# Fitting a three-helix minibinder to a YceI-like domain

Our target is a YceI-like domain protein, from a family known for barrel-shaped folds that hold lipids or isoprenoids.

Target sequence: MTTDTTSAHPQTPDGWTAGTWTIDPAHTAVSFSARHLMSRVRGTFAEVSGQIVTDPDPARSSVTAVIGTASVNTGNQMRDDHLRSADFFDVQTHPQMRFVSQSLRRAAGSWVLSGELTIRDVTRAVDLEVEFLGSDPTGLQGEPRIGFSAQATISRRDFGVTFGLVADGTKIVVADKIDIVLDVQASPAV

The site combines greasy and charged surface. Target strand residues F32 to H36 lead into a loop with L37 and M38. Nearby lie the loops F163 to A167 and K171 to D176, with arginines R156 and R157 at one edge.

The binder is a 64-residue minibinder with three helices and a C-terminal tail.

Starting binder: QSPEDFLDKMLEEADTEEEYEEFYALFLEAFEGDDSKEFKAVKKLMEEILAVIKGNTKYDFFFF

In silico complex, binder last:
Amino acid sequence: MTTDTTSAHPQTPDGWTAGTWTIDPAHTAVSFSARHLMSRVRGTFAEVSGQIVTDPDPARSSVTAVIGTASVNTGNQMRDDHLRSADFFDVQTHPQMRFVSQSLRRAAGSWVLSGELTIRDVTRAVDLEVEFLGSDPTGLQGEPRIGFSAQATISRRDFGVTFGLVADGTKIVVADKIDIVLDVQASPAV
Amino acid sequence: QSPEDFLDKMLEEADTEEEYEEFYALFLEAFEGDDSKEFKAVKKLMEEILAVIKGNTKYDFFFF
């Protein structure tokens, strides 16, 4: 038997719904954390937008997402101001981070979404481990929604944020690896 | 391999004061005789980190 005949959707998750979906920022959480000495600093980005296209064959699906870098929030005003500065995100020059997917594949019992992440002026390939959480065909007044969770670990050094003294003597002592957790809801595109 | 790579590994893996001290001791051994600018900068930063961890300074690292 060929995979073409049965592979149209042999790995389609339960409740998978093909369509074009707009990311709902009110019900989407973009979170990150990194080790800082013997603890972790955690934060979120509140401004997220984008589009998800789910294909009847999940492997043909795609995502484009944009995150407003000024929306970073770690619960500490001084740290958030530093993250917005030229030392990190440089939000005045680079107001947005961008992710554009390239492929979605099944690997080791999960889905891996590969794509290009742009932070500042640097673009790097990243892999996200993705789980489809289901669709919610609405009750009385809502519209269908889909949900995903995703996670990744990236290197801040790969994007040019390195250790050392910066121009004003400030030091960066957060670990290189940044853990990312995404909880995404999306509704049909209009 | 580099002094900065070694610092990165310490920051990723050390969970206790003793582990930070162990990484610093290994760093000094691995780069014995190195007098490069990178080595000196990393060495100074590791020493500052150790001082904060041991409570020997109130230096504030609000740069993240």

At the start, binder helix 1 runs beside target R157, F163 and D176, helix 3 covers L37 and V173, and tail residue F64 sits among V41, R79, L83, F88 and V174. Structures and binding changes alike come from a prediction model, not from the lab. Each variant is compared with the incumbent, the best design so far.

## 1. D8Y + Y20F + Y59D

With D8Y + Y20F + Y59D, the overall complex is predicted to be more tightly bound. On helix 1, D8 pairs with target R157 but also sits near D176, another acid. Y8 keeps contact with both, without the charge. On helix 2, F20 gives up a hydrogen bond to the L37 backbone and touches both L37 and M38. D59, in the tail, only grazes H36. Relief of the repulsion at D176 may help, but the three changes arrive together. All three carry forward.

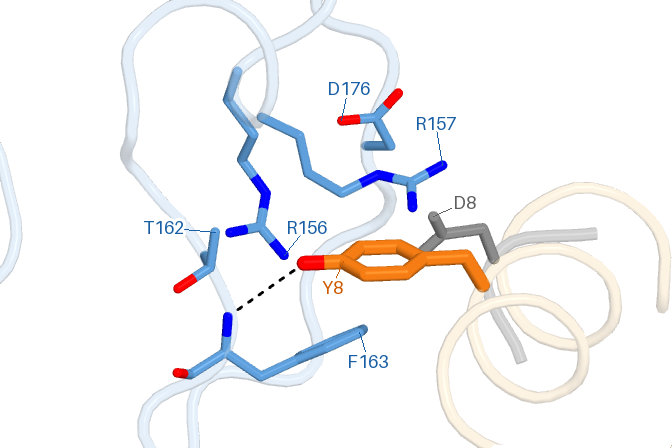
Close-up of D8Y near target residues R156, R157, T162, F163 and D176, with the old side chain gray, the new one orange and the target blue. These views use one predicted model apiece and draw its polar contacts as dashes; some don't hold up in repeat predictions, and the text doesn't count them.

## 2. E12Y

The binder with E12Y should bind the target far less avidly than the incumbent. On helix 1, the E12 side chain hydrogen-bonds to the backbone of target D176 and K177, and lies against A175. With Y12, the model finds no dependable placement for the binder. Tyrosine is bulkier and lacks the negative charge that suits K177, which probably matters here. The incumbent stays.

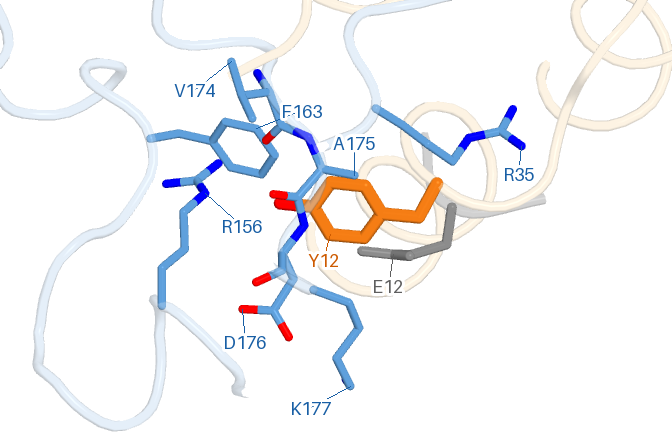
Close-up of E12Y, laid onto the earlier design's pose, near target residues R35, R156, F163, V174, A175, D176 and K177.

## 3. E4M + V52W

Bearing the E4M + V52W substitutions, the binder is predicted to bind the target less strongly. E4, on helix 1, has no steady contact in the incumbent, and M4 only grazes F163. On helix 3, both V52 and W52 make slight contact with L37. Elsewhere, tail residue F61 loses its contact with V173. These contacts explain little, and the two changes can't be separated. Neither is kept.

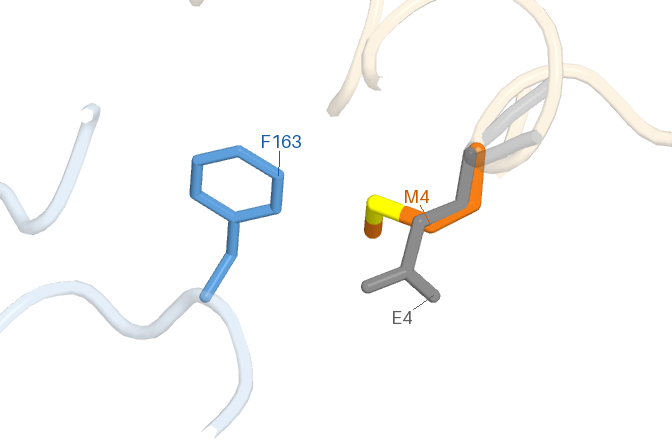
Close-up of E4M near target residue F163.

## 4. D15G + I49L + D59A

D15G + I49L + D59A likely disfavors complex formation. In the incumbent, D15, in the loop after helix 1, forms a salt bridge with target R35. I49, on helix 3, covers L37 and V173, while D59 brushes H36. The variant has no reliable pose. Glycine has no side chain to offer R35, a plausible part of the loss, though the other changes may share it. The incumbent stands.

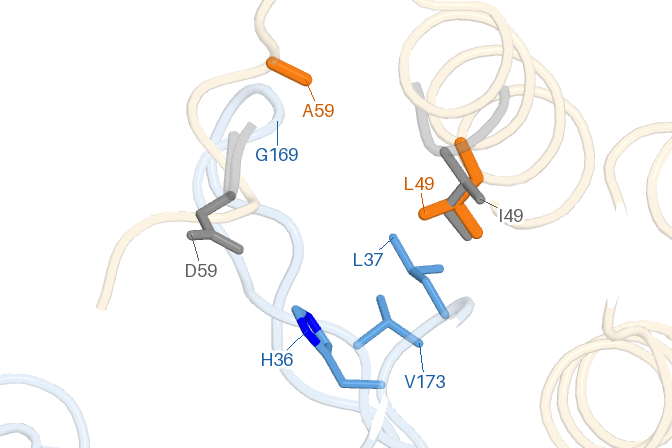
Close-up of I49L and D59A near target residues H36, L37, G169 and V173.

## 5. A14L + E17D

Engineered into the incumbent, the A14L + E17D pair is predicted to loosen binding to the target severely. A14 sits in the loop after helix 1, where its backbone hydrogen-bonds to target R35. E17, at helix 2, makes only slight contact with M38. The model can't place the variant with any assurance. Leucine's extra bulk may be unwelcome so close to R35, but E17D is also present. We return to the incumbent.

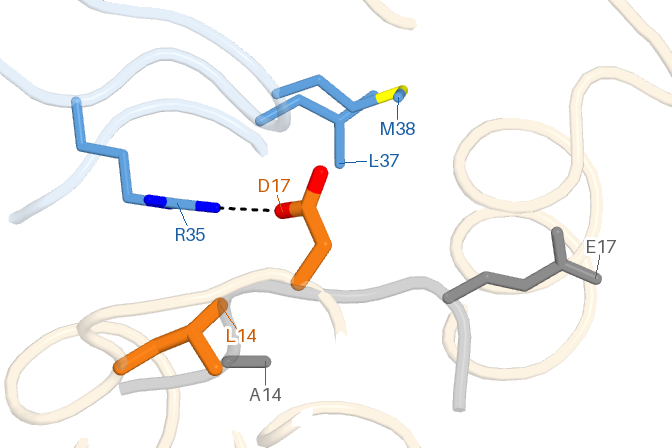
Close-up of A14L and E17D near target residues R35, L37 and M38.

## 6. F20W + L45G

F20W + L45G on the target: probable impairment, and a large one. F20, on helix 2, rests against L37 and M38; L45, on helix 3, covers V173. The variant's pose can't be trusted. Glycine removes the greasy side chain at 45, and tryptophan enlarges the one at 20. Either could hurt, and nothing here tells us which does. Both are dropped.

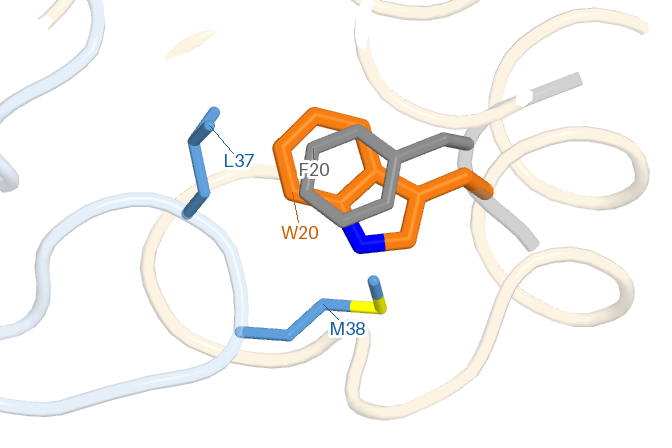
Close-up of F20W near target residues L37 and M38.

## 7. E4R + E12R

With E4R + E12R, the overall complex is predicted to be much more loosely bound. E4 has no steady contact to lose. E12, however, still reaches the backbone of D176 and K177 and lies against A175. No credible pose emerges for the variant. An arginine at 12 puts positive charge near the target's K177, a likely source of repulsion, though E4R may contribute. The incumbent holds.

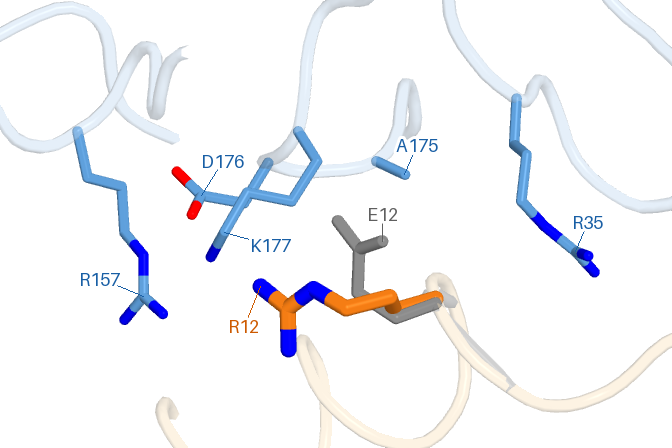
Close-up of E12R, laid onto the earlier design's pose, near target residues R35, R157, A175, D176 and K177.

## 8. E12D + D15E

The binder with E12D + D15E should bind the target more avidly than the incumbent. D12 keeps its side-chain hydrogen bonds to the backbone of D176 and K177, and adds a salt bridge with K177. It gives up contact with A175 and remains close to the acid of D176. E15 still lies against R35, though without the salt bridge D15 had. The new pairing with K177 may outweigh these losses, but the two changes aren't isolated. Both carry forward.

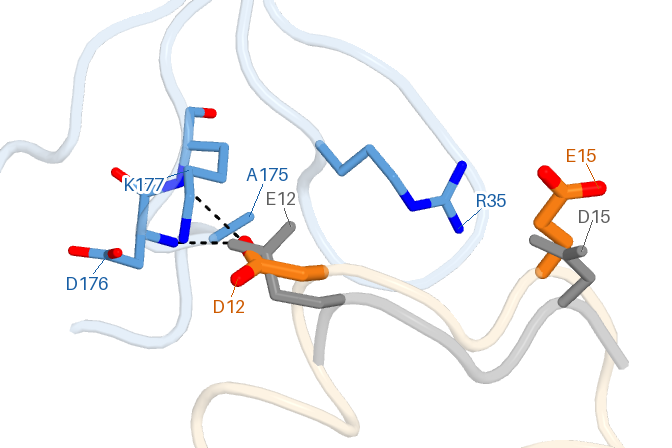
Close-up of E12D and D15E near target residues R35, A175, D176 and K177.

## 9. D12S + E38V + V42Q

Bearing the D12S + E38V + V42Q substitutions, the binder is predicted to bind the target far less strongly. D12 has its salt bridge with K177 and its hydrogen bonds to the 176–177 backbone. On helix 3, E38 has no steady contact, while V42 covers target L165. The variant yields no dependable pose. Serine can't supply the charge that K177 favors, and glutamine is a more polar partner for L165; either may contribute. None of the three is adopted.

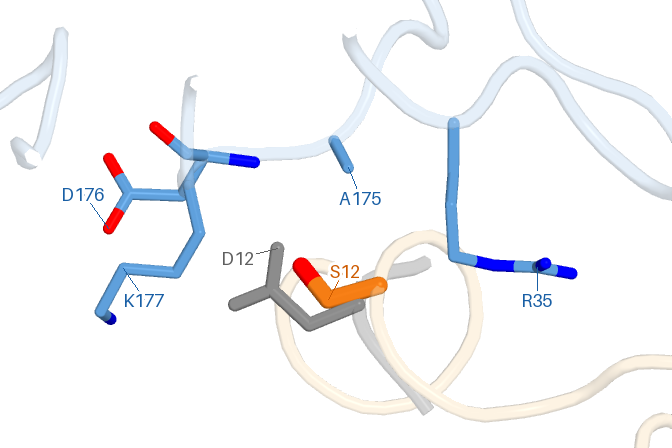
Close-up of D12S, laid onto the earlier design's pose, near target residues R35, A175, D176 and K177.

## 10. Y8Q + F20Y

Y8Q + F20Y likely disfavors complex formation. Q8 hydrogen-bonds to target R156 and to the V174 backbone, and still touches R157, but leaves D176. Y20 regains the hydrogen bond to the L37 backbone and loses M38. Meanwhile, L11 no longer touches A175, and D12 loses its backbone contact with K177. With polar contacts gained and others lost, the list doesn't settle why the prediction falls. The incumbent remains.

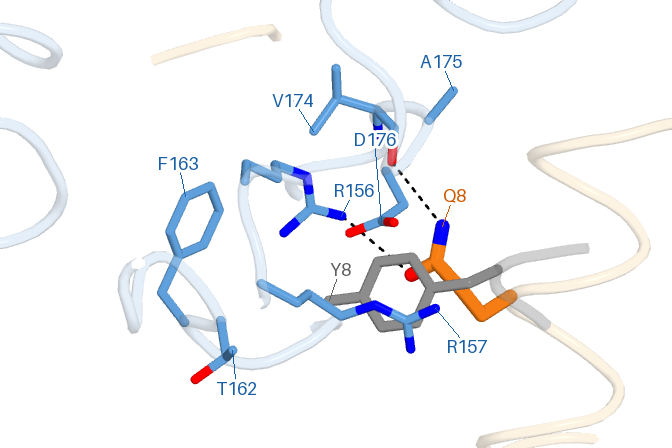
Close-up of Y8Q near target residues R156, R157, T162, F163, V174, A175 and D176.

## 11. E17P

Engineered into the incumbent, the E17P mutation is predicted to preserve binding to the target. E17 only grazes M38, whereas P17 rests against it more fully. I53 also gains contact with L37, and the D12 backbone hydrogen-bonds to R35, but E15 gives up its contact with R35. These gains and losses may simply offset each other. With no clear advantage, the change isn't carried forward.

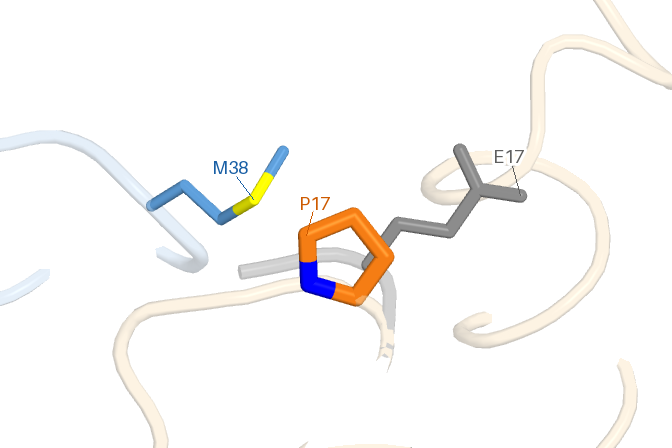
Close-up of E17P near target residue M38.

## 12. I53V + F63A

I53V + F63A on the target: probable improvement. On helix 3, V53 keeps the contact with M38. In the tail, F63 has no steady contact, whereas A63 touches H36. Around them, D59 hydrogen-bonds to H36, V52 meets L37, and the F62 backbone pairs with V173; L11 loses A175. The smaller alanine may let the tail settle better, though I53V could also contribute. Both changes join the incumbent.

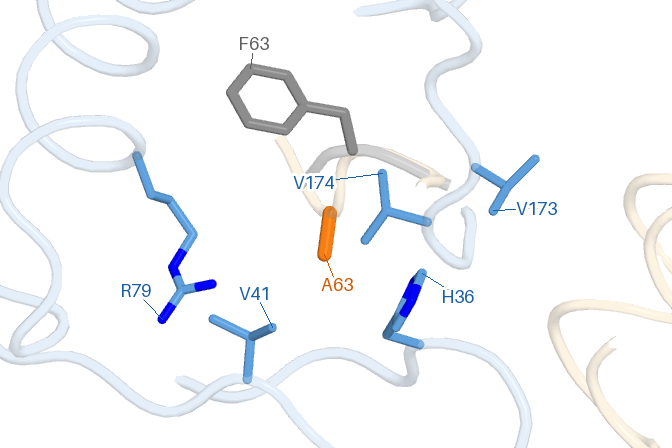
Close-up of F63A, with the old binder laid onto the new pose, near target residues H36, V41, R79, V173 and V174.

## 13. F62I

With F62I, the overall complex is predicted to be more tightly bound. Isoleucine keeps everything phenylalanine has in the tail: contact with T170 and I172, and backbone hydrogen bonds with K171 and V173. The one listed gain is elsewhere, where V53 now also touches L37. A compact greasy side chain evidently suits the model here, but the contacts hardly explain the improvement. The change carries forward.

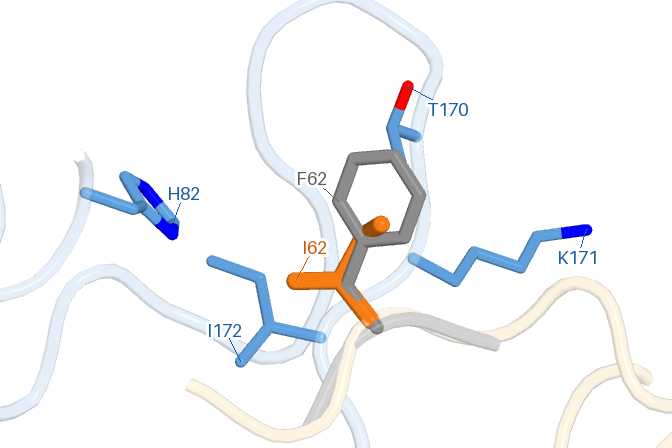
Close-up of F62I near target residues H82, T170, K171 and I172.

## 14. D12R

The binder with D12R should bind the target far less avidly than the incumbent. This time position 12 changes alone. D12 has its salt bridge with K177 and its hydrogen bonds to the backbone of D176 and K177. Once arginine replaces it, the pose is no longer reliable. Swapping negative for positive charge beside K177 likely turns attraction into repulsion. D12 stays.

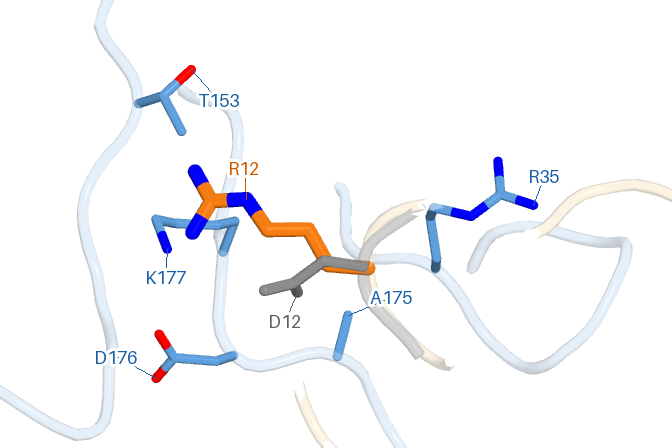
Close-up of D12R, laid onto the earlier design's pose, near target residues R35, T153, A175, D176 and K177.

## 15. Y8Q + L11I

Bearing the Y8Q + L11I substitutions, the binder is predicted to bind the target more strongly. Y8 touches R157 and D176 and hydrogen-bonds to R156; Q8 hydrogen-bonds to R157 instead. I11 exchanges A175 for V174 and keeps V173. E4 now reaches the backbone of L165 and V166, while D5 loses its salt bridge with R157. The new E4 contacts may help, but neither change is isolated. Both are kept.

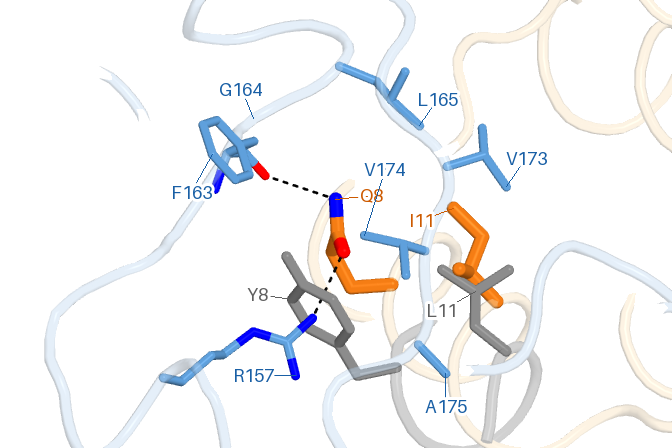
Close-up of Y8Q and L11I near target residues R157, F163, G164, L165, V173, V174 and A175.

## What this target wants from a binder

The last variant is the overall best, and its predicted binding is far stronger than the start's.

Final binder: QSPEDFLQKMIDEAETEEEFEEFYALFLEAFEGDDSKEFKAVKKLMEEILAVVKGNTKDDFIAF

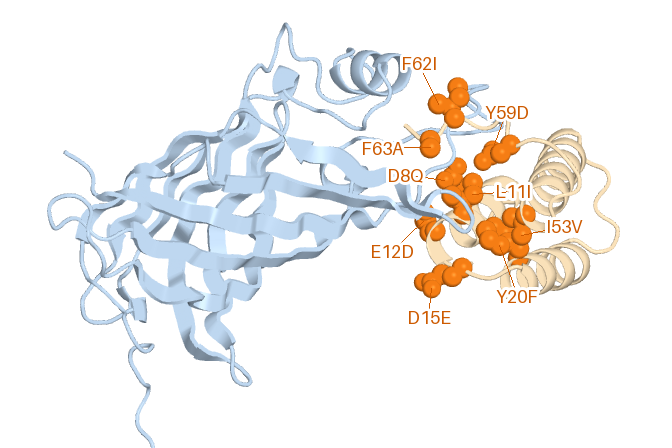
The whole final complex, with the target pale blue, the binder pale orange and the side chains that differ from the start shown as orange spheres.

The predictions favor a short acid at position 12, which in the final model reaches R157 and the D176 backbone. Tyrosine and arginine each fail there alone, and serine fails in company. Position 15 favors an acid near R35; glycine appears only in a losing combination. At 14, small alanine is the safer choice.

Position 8 tolerates uncharged tyrosine or glutamine, but its partners matter: glutamine appears in both a losing and a winning pair. At 20, phenylalanine against L37 and M38 is the best supported, though never tested alone.

Helix 3 wants modest greasy side chains at 45, 49, 52 and 53, facing L37, M38 and L165. In the tail, isoleucine at 62 is favored on its own evidence, and alanine at 63 alongside I53V. F64, never varied, fills the greasy pocket around V41, L83 and F88, so it is sensible to keep.

Above all, avoid positive charge at 12, and be wary of bulk at 14 or lost greasy cover at 45.